A protein surface crowded with carboxylates poses an awkward chemical problem: a binder must displace water from acidic side chains and compensate them for the loss, with only small nonpolar patches to rest on. The site considered here, on a ferredoxin from Marispirochaeta, was such a surface, and the binder was an antibody Fv.

Target sequence: MRVTINKQQCVGCGLCEELLPEVFIMQNQKSRVKQEGLKKADKYEVLTIAEDCPAEAIIVSENADDES

Starting Fv: VH: QVQLQESGPGLVEPSGTLSLTCAVSGGPMLPHHLWTWVRQTPGTGLEWIGEISYSGITNYNPSLKSRVTISVDKSKNQFSLKLSSVIAADTAAYYCARGVYYYNTPAYWGQGTLVTVSS VL: DIQMTQSPSSLSASVGDRVSITCRASQNINSNINWYQQKPGKAPKLLINALGLRRSGVPSRVSGSGSGTDFTLTISSLQSEDFATYYCQQALSLPLTFGQGTKVEIK

Here is the predicted structure of the unmutated complex.
């Protein structure tokens, strides 16, 4: 699972950091992804927080990661 | 993406209890979520019935408050509506929806279910 | 309760027209307004949230404006998929309340 932030869309509300601080941190009033936290994160929780972003600035892609 | 689906009897006798369940799929119920019921008629339009938080805190429309119970079952990923002492005016399409605690915005809606109160 | 009054209740327009739908709140709601589109047999679909942000998949020709008590939803160049009923909803206080709706019909 790959997660990026569309900084142009992000309005700096801080909801993502409040809800999942292991994955999201606010820097310069924009959200950023903490890659080490993302590796340990529950997929559905991250997807749900992306849905709840009022600016829809959190972009989640299901790249073809082979874990086998 | 979250999906919501209403279910329950489509026909209820006057003075009976309207009972609906909203099944939530495609994502978990989380502490910041608000689970909402809204109904719609051609005559009264859209009417917010009430909401329940993840922790079970409810807010009801004062116009319906004495007859409404909303509950959440986190283990089944579901929440429900009961409306007691129904009358013909309670005939409506009933929608469930998800929002977040920080914004009063039901953002993701179910398809709706028609409930008819027949005399 | 905060009453939301929409106008017009219906309008007829052609593809390419600019249309405006107004919503008036019975008291100051600052900018706490949501806008929804509803097509027959479907649930309302959120277009613009109370932060003034357009939902993904909503085209840029759809925009909201206003503050205080008077609000406008504008479709700058009407397309065939825009024929629907539109609702405003105040998001300031409970109970949440909706406007009566504006039906946009093909001329």
């Amino acid at each position: 699972m790959r997660v990026t932030i569309n900084k142009q869309q992000c309005v700096g509300c801080g909801l993502c950091e409040e809800l999942l601080p292991e994955v999201f941190i606010m820097q310069n009033q924009k959200s950023r992804v903490k890659q080490e936290g993302l590796k340990k994160a529950d997929k559905y929780e991250v997807l749900t927080i992306a849905e709840d972003c009022p600016a829809e600035a959190i972009i989640v892609s299901e790249n073809a990661d082979d874990e086998s | 993406q979250v999906q919501l689906q209403e279910s329950g009897p489509g026909l209820v006798e006057p003075s009976g209890t309207l009972s609906l369940t909203c099944a939530v799929s495609g994502g978990p119920m989380l502490p910041h979520h608000l689970w909402t019921w809204v109904r719609q008629t051609p005559g009264t339009g859209l009417e917010w019935i009430g909401e329940i938080s993840y922790s079970g805190i409810t807010n009801y429309n004062p116009s319906l408050k004495s007859r409404v119970t909303i509950s959440v079952d986190k283990s089944k990923n579901q929440f429900s509506l009961k409306l007691s002492s129904v009358i013909a005016a309670d005939t409506a399409a009933y929608y469930c929806a998800r929002g977040v605690y920080y914004y009063n915005t039901p953002a993701y809606w179910g398809q709706g279910t028609l409930v008819t109160v027949s005399s | 309760d905060i009453q939301m009054t929409q106008s017009p209740s219906s309008l007829s327009a052609s593809v390419g027209d600019r249309v405006s739908i107004t919503c008036r709140a019975s008291q100051n709601i600052n900018s706490n307004i949501n806008w929804y589109q509803q097509k027959p047999g479907k649930a309302p679909k959120l277009l613009i949230n109370a932060l003034g942000l357009r939902r993904s998949g909503v085209p840029s020709r759809v925009s909201g404006s206003g503050s205080g008590t008077d609000f406008t939803l504008t479709i700058s160049s009407l397309q065939s998929e825009d024929f629907a009923t539109y609702y405003c909803q105040q998001a300031l206080s409970l109970p949440l309340t909706f406007g009566q709706g504006t039906k946009v019909e093909i001329k």

All structures were modelled, and every statement about binding is a prediction drawn from scoring those models, not a measurement. Residues are numbered sequentially along each chain.

In the starting model, the heavy chain faced the helical target residues Leu15, Glu18, Leu19, Tyr44, Glu45, Thr48, Glu51 and Asp52. The light chain covered the target's loop residues Val11, Pro54, Ala55 and Glu56. Each variant was compared with the parent sequence, meaning the best design up to that point, and its substitutions were carried forward only if it improved on that parent.

The first variant combined heavy-chain G27N with light-chain L53G. Gly27, in CDR-H1, had only grazed target Thr48, whereas Leu53, in CDR-L2, had rested on target Val11, Pro54 and Ala55. Computed binding was essentially unchanged. Asn27 lay against Thr48 and hydrogen-bonded to target Glu51, while Gly53 made no lasting contact, so a gain on one chain may have offset a loss on the other.

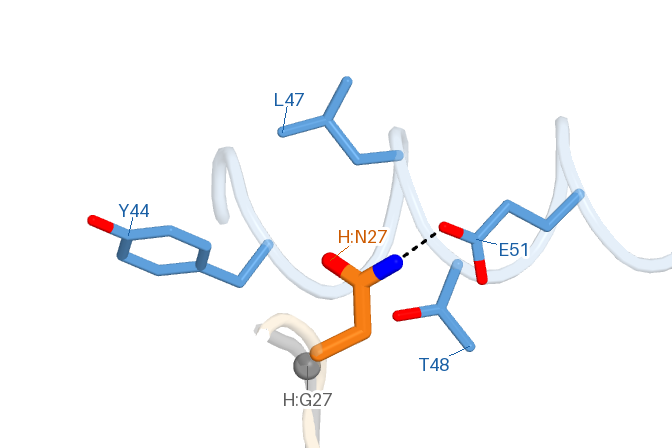
Heavy-chain G27N is shown with the old residue in gray, the new one in orange, and target Tyr44, Leu47, Thr48 and Glu51 in blue. The close-ups each come from a single predicted structure, whose polar contacts are dashed; a bond that most other predictions lack is treated as absent in the text.

Heavy-chain L30Y/Y102R replaced a CDR-H1 leucine that touched target Glu45 and Thr48, and a CDR-H3 tyrosine that touched target Leu15 and hydrogen-bonded to Glu18. This variant outperformed the starting design in silico and became the parent sequence. Tyr30 kept the leucine's contacts, reached target Tyr44, and hydrogen-bonded to Asp42 and the Glu45 backbone. Arg102 stayed on Leu15 while forming a salt bridge with Glu18 and a hydrogen bond to the target's Cys13 backbone. Heavy-chain His33 and Arg98 also gained hydrogen bonds to Thr48. Both new side chains added polar bonds while retaining nonpolar contact, which plausibly explained their joint benefit.

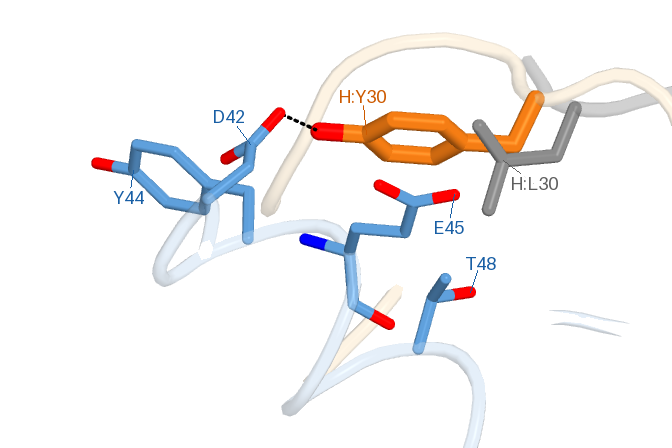
Heavy-chain L30Y is shown with target Asp42, Tyr44, Glu45 and Thr48.

In heavy-chain Y101R/Y103A, two CDR-H3 tyrosines were exchanged: Tyr101 had no stable target partner, and Tyr103 lay against target Pro54. Computed binding went down sharply. Arg101 merely brushed target Glu18 and Leu19, and both Ala103 and light-chain Leu53 lost touch with Pro54. Heavy-chain Arg102 also lost its bond to target Cys13. Uncovering the proline, whose ring pairs well with aromatic side chains, was a likely cost.

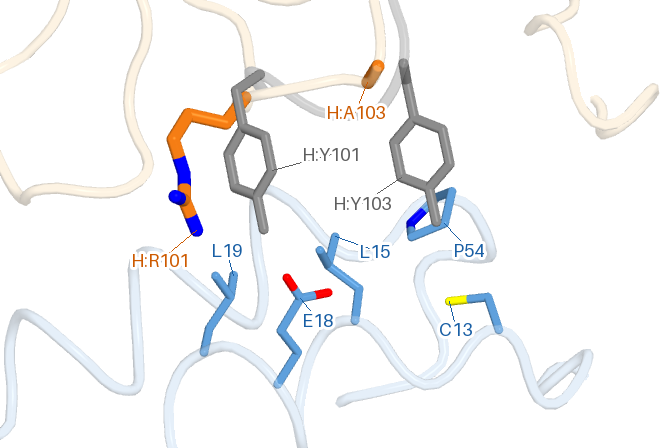
Heavy-chain Y101R/Y103A is shown near target Leu15, Glu18, Leu19 and Pro54.

Heavy-chain V100I was paired with light-chain S56R. Val100, in CDR-H3, sat against target Leu15 and Asp52, and Ser56, in CDR-L2, bonded through its backbone to target Glu56. The pair was predicted to be harmless but brought no advantage. Ile100 touched the same residues as valine. Arg56 added a salt bridge and further contacts with Glu56, perhaps too exposed to water to contribute much.

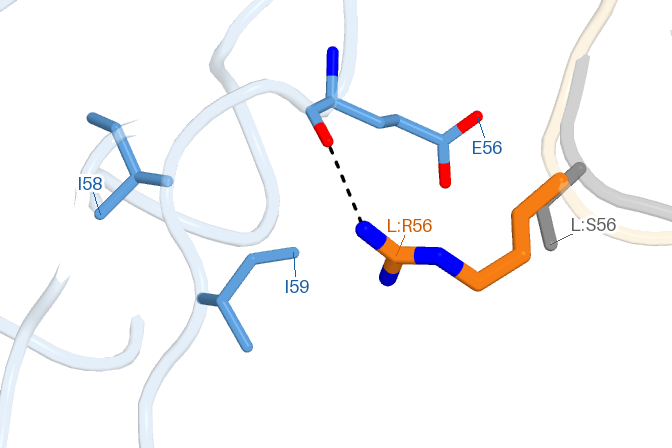
Light-chain S56R is shown beside target Glu56, Ile58 and Ile59.

Heavy-chain Y30S/Y108E altered the tyrosine spanning target Asp42, Tyr44, Glu45 and Thr48, along with a CDR-H3 tyrosine that leaned on target Glu51 and bonded to its backbone. By the score, the variant was far inferior. No reliable binding geometry emerged, so new contacts could not be assigned. Serine was probably too short to replace the ring, and glutamate would have brought negative charge next to Glu51.

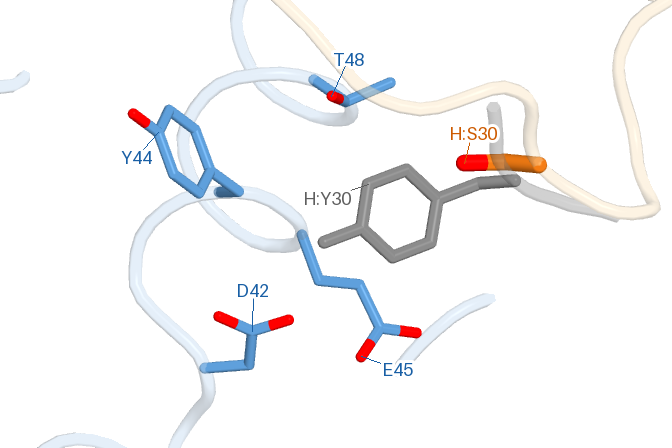
Heavy-chain Y30S is drawn with target Asp42, Tyr44, Glu45 and Thr48.

Heavy-chain V100M/R102L changed two residues bordering target Leu15; the valine also touched target Asp52, and the arginine bonded to Glu18 and Cys13. The variant underperformed in silico. Met100 preserved the valine's contacts, but Leu102 kept only Leu15, and heavy-chain His32 and His33 each lost an interaction with Asp52. Nonpolar contact alone apparently did not replace the arginine's bonds, although methionine may also have disturbed the histidines.

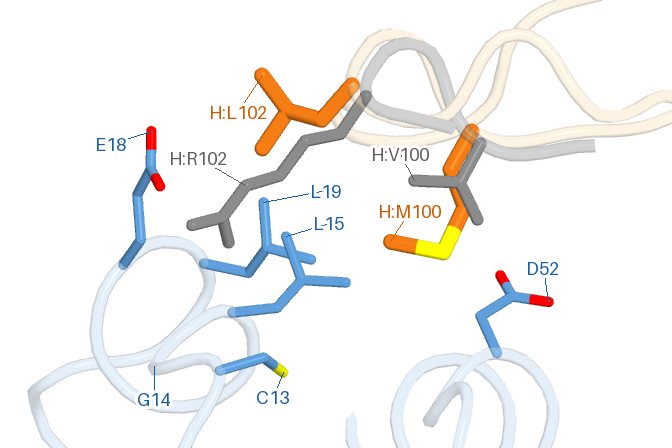
Heavy-chain V100M/R102L is shown with target Cys13, Leu15, Glu18 and Asp52.

Lysine was introduced twice through heavy-chain Y108K and light-chain R55K. Tyr108 had engaged target Glu51, and Arg55, in CDR-L2, had formed a salt bridge with target Glu56. Computed binding went down. Both lysines formed salt bridges with the respective glutamates, but the tyrosine's packing and backbone bond disappeared, as did a bond from heavy-chain Val2 to Glu51 and some CDR-H1 contacts. An extra ion pair seemed a poor exchange for that close fit.

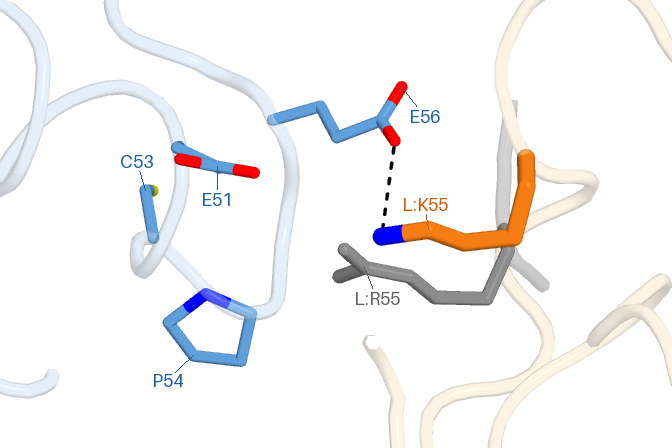
Light-chain R55K is shown with target Glu51, Cys53, Pro54 and Glu56.

Light-chain R55M/S56P replaced the neighbours that held target Glu56 by a salt bridge and a backbone hydrogen bond. The combination was predicted to be very harmful, and the complex could not be modelled with confidence. Methionine carries no charge and proline has no backbone amide hydrogen, so both attachments to Glu56 were probably removed.

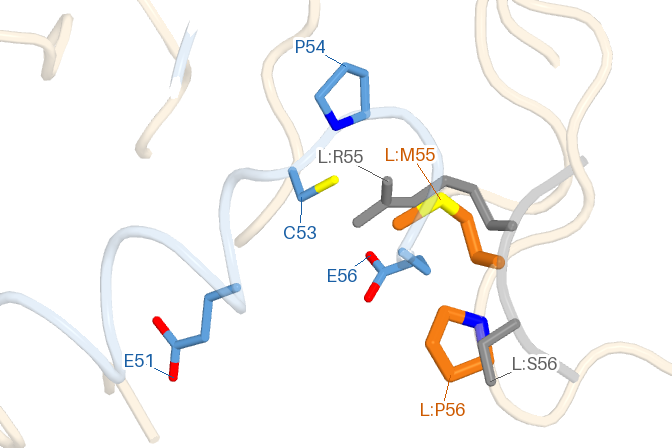
Light-chain R55M/S56P is drawn near target Glu51, Cys53, Pro54 and Glu56.

The next variant joined heavy-chain Y30L, at the tyrosine bonded to target Asp42 and Glu45, with light-chain L53F, at the leucine covering target Val11, Pro54 and Ala55. It greatly underperformed the parent sequence in silico and gave no dependable placement. Leu30 had been accommodated in the starting design, which suggested that phenylalanine's bulk added to the cost of losing the tyrosine's bonds.

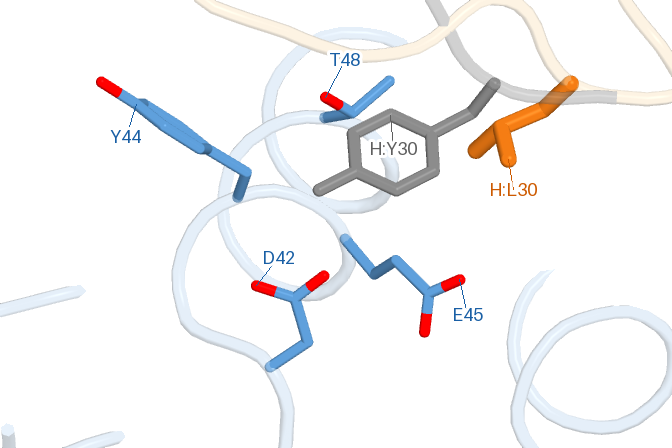
Heavy-chain Y30L is shown beside target Asp42, Tyr44, Glu45 and Thr48.

Heavy-chain Y101H accompanied light-chain R55E. Tyr101 lacked a persistent contact, while Arg55 was paired with target Glu56. Computed binding fell steeply, leaving the orientation of the Fv uncertain. Repulsion between the new glutamate and Glu56 was the simplest interpretation, though a contribution from the histidine could not be excluded.

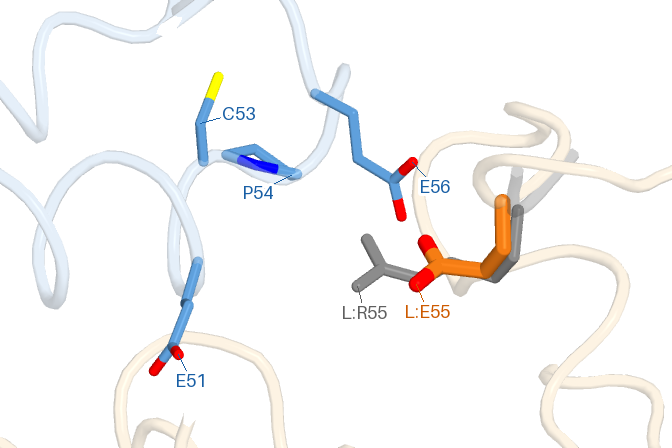
Light-chain R55E is shown with target Glu51, Cys53, Pro54 and Glu56.

Heavy-chain R102Y/Y103L affected the arginine contacting target Cys13, Leu15 and Glu18 and the tyrosine over target Pro54. These substitutions were expected to hurt considerably. Tyr102 retained only Leu15, Leu103 scarcely reached Pro54, and heavy-chain Val100 lost contact with Leu15. The loop had probably been loosened at both its charged and its aromatic attachment.

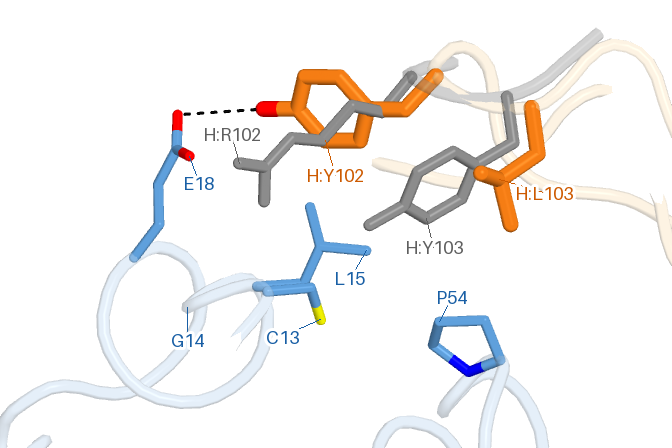
Heavy-chain R102Y/Y103L is drawn with target Cys13, Leu15, Glu18 and Pro54.

Heavy-chain Y108W and light-chain S56T were made at residues hydrogen-bonded to target Glu51 and Glu56, respectively. The variant was about level with the parent sequence by the score. Trp108 still lay against Glu51 and bonded to target Asp52, while Thr56 kept the backbone bond to Glu56 and added another hydrogen bond. Preserving an aromatic hydrogen-bond donor and a small hydroxyl residue appeared sufficient to maintain the interface.

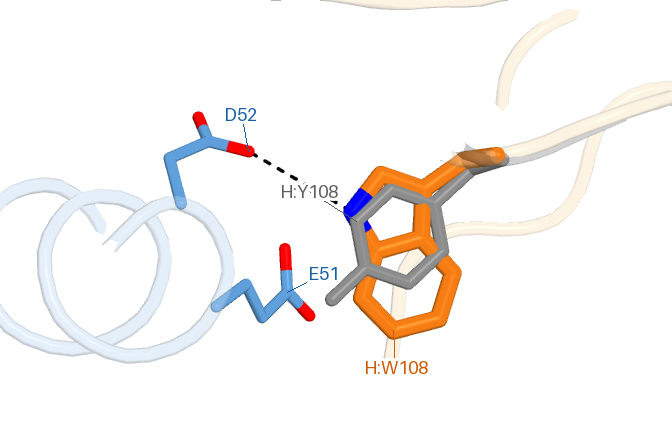
Heavy-chain Y108W is shown next to target Glu51 and Asp52.

Within CDR-H1, heavy-chain Y30F/H33Y changed the tyrosine bonded to target Asp42 and Glu45 and the histidine bonded to target Thr48 and Asp52. A large drop in computed binding followed, with no trustworthy model of the contacts. Phenylalanine lacks the hydroxyl available to Asp42, and tyrosine may have been too long for the histidine's place; the two effects could not be separated.

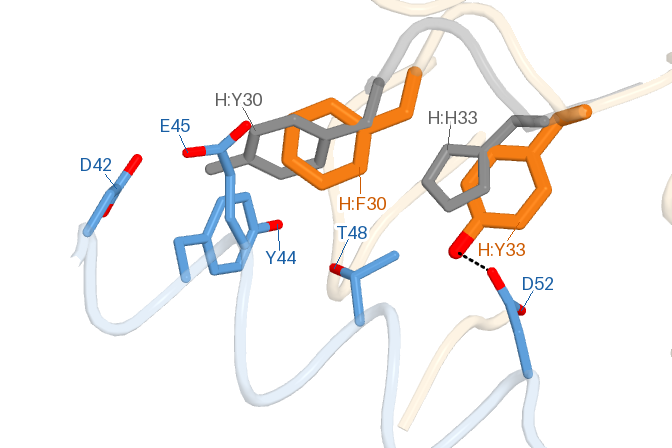
Heavy-chain Y30F/H33Y is shown with target Asp42, Glu45, Thr48 and Asp52.

Heavy-chain G99R/V100I replaced a CDR-H3 glycine without a regular target contact and the valine touching target Leu15 and Asp52. Computed binding went up, and both substitutions entered the parent sequence. The contacts did not explain the gain: Arg99 found no steady partner, Ile100 touched the same residues, and light-chain Leu53 and heavy-chain His32 lost packing against target Pro54 and Asp52, respectively. Since V100I had appeared earlier in a neutral pair, Arg99 may have contributed through long-range attraction to the acidic surface or by shaping the loop.

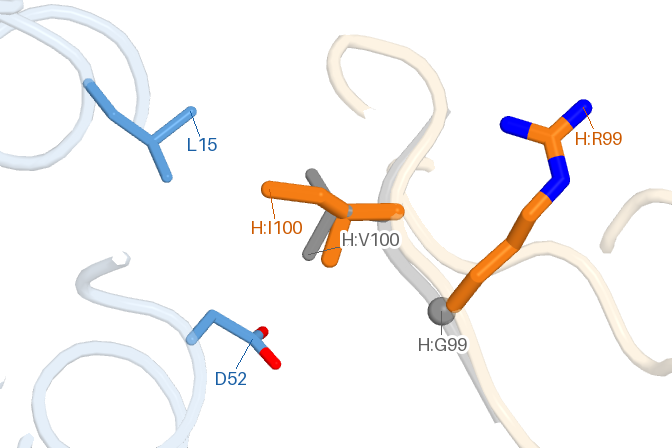
Heavy-chain G99R/V100I is drawn beside target Leu15 and Asp52.

Heavy-chain R98W/R102F exchanged two CDR-H3 arginines for aromatic residues. Arg98 had formed salt bridges with target Glu51 and Asp52, and Arg102 with target Glu18. The variant was markedly inferior by the score and could not be positioned reliably. Three carboxylates presumably lost their countercharges, which neither ring could supply.

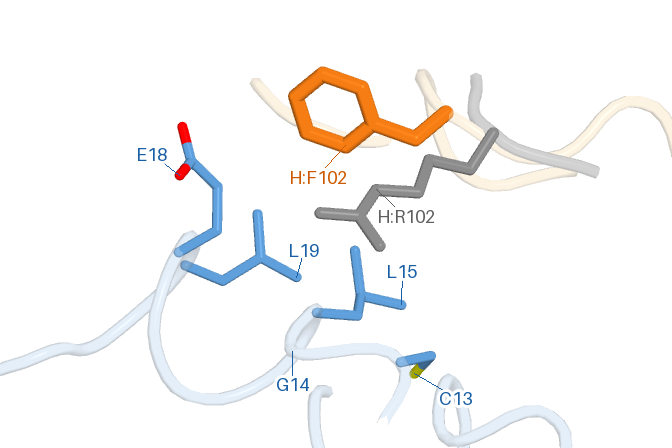
Heavy-chain R102F is shown with target Cys13, Leu15, Glu18 and Leu19.

Heavy-chain Y30L/R102Y restored the starting residues at positions then bonded to target Asp42 and Glu45, and to target Cys13 and Glu18. The reversal was predicted to be harmful. Leu30 touched only target Thr48, and Tyr102 rested on Leu15 and Glu18 with a hydrogen bond in place of the salt bridge. Heavy-chain Tyr101 also lost a bond to Glu18 that it made in the parent sequence. The polar bonds of the Tyr30 and Arg102 pair thus seemed to matter in this background too.

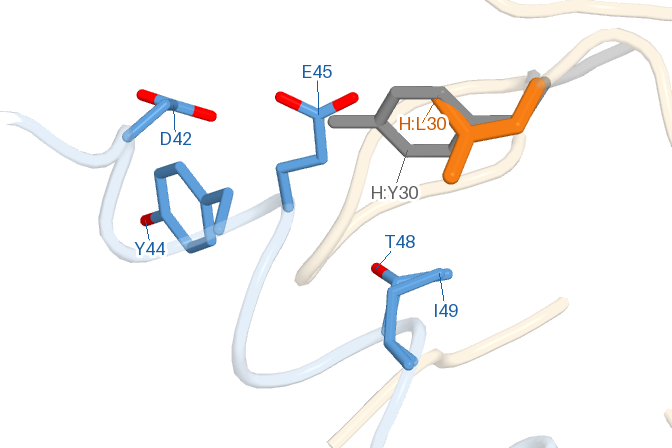
Heavy-chain Y30L is drawn with target Asp42, Tyr44, Glu45, Thr48 and Ile49.

Heavy-chain I100V was combined with light-chain L51I. Ile100 contacted target Leu15 and Asp52, and Leu51, in CDR-L2, contacted target Pro54. In silico, this variant underperformed its parent. Val100 kept the same partners and Ile51 additionally reached target Val11, but heavy-chain Tyr30 lost its bond to target Asp42. The local contacts offered no clear explanation, and either substitution could have subtly altered the fit.

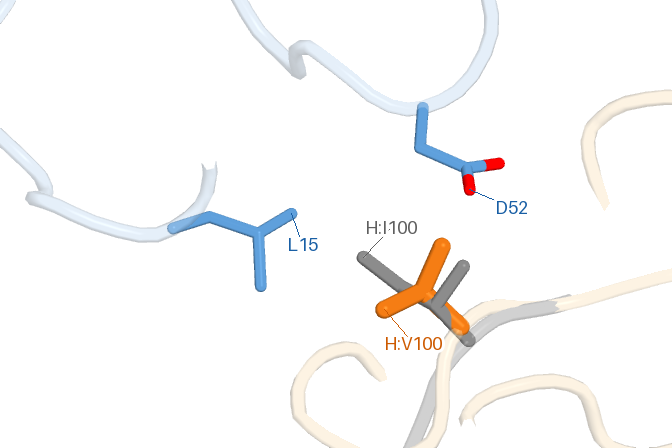
Heavy-chain I100V is shown next to target Leu15 and Asp52.

Heavy-chain R98S and light-chain L53I changed the arginine bridging target Glu51 and Asp52 and the leucine lying on target Val11 and Ala55. Together they were expected to hurt severely, and no credible arrangement of the complex was obtained. Loss of both salt bridges seemed the likelier cause, since even glycine at light-chain position 53 had been tolerated in another pairing.

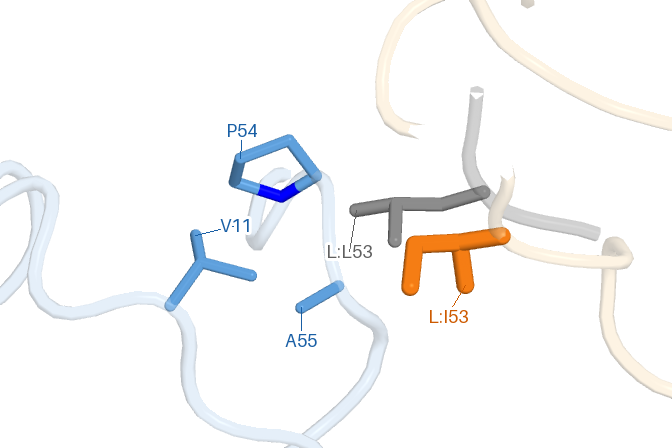
Light-chain L53I is shown with target Val11, Pro54 and Ala55.

The best design overall carried heavy-chain L30Y/G99R/V100I/Y102R with an unchanged light chain. It far outperformed the starting Fv in silico, although its interface was predicted with only moderate confidence.

Final Fv: VH: QVQLQESGPGLVEPSGTLSLTCAVSGGPMYPHHLWTWVRQTPGTGLEWIGEISYSGITNYNPSLKSRVTISVDKSKNQFSLKLSSVIAADTAAYYCARRIYRYNTPAYWGQGTLVTVSS VL: DIQMTQSPSSLSASVGDRVSITCRASQNINSNINWYQQKPGKAPKLLINALGLRRSGVPSRVSGSGSGTDFTLTISSLQSEDFATYYCQQALSLPLTFGQGTKVEIK

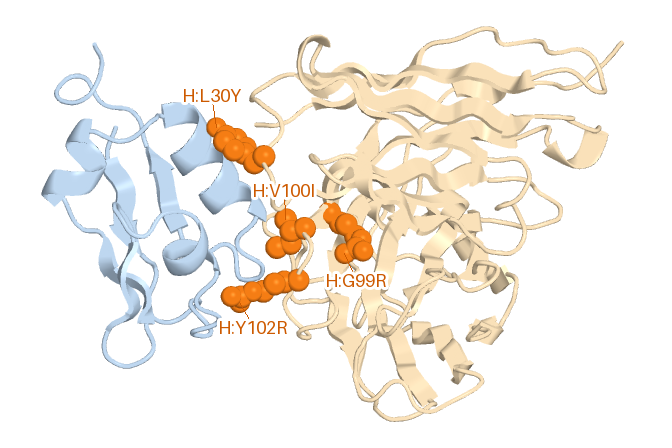
The final complex is shown with the target in pale blue, the binder in pale orange, and side chains that differ from the start as orange spheres.

Taken together, the predictions favored a binder that met this target's carboxylates with well-placed arginines: heavy-chain Arg98 at Glu51 and Asp52, heavy-chain Arg102 at Glu18, and light-chain Arg55 at Glu56. Around these, they favored heavy-chain rings able to pack or hydrogen-bond, namely Tyr30 at target Asp42, Glu45 and Thr48, His33 at Asp52, Tyr103 on Pro54, and tyrosine or tryptophan at position 108 against Glu51. Heavy-chain Ile100 on target Leu15 was preferred in combination with Arg99, while light-chain position 56 accepted serine, threonine or arginine, all of which kept the backbone bond to target Glu56.

The predictions disfavored variants that removed the salt-bridging arginines, placed acidic residues opposite target Glu51 or Glu56, traded contacting tyrosines for nonaromatic side chains, or put proline at light-chain position 56. Added positive charge was not sufficient in itself. Because every variant contained two substitutions, these preferences for individual positions remained inferences.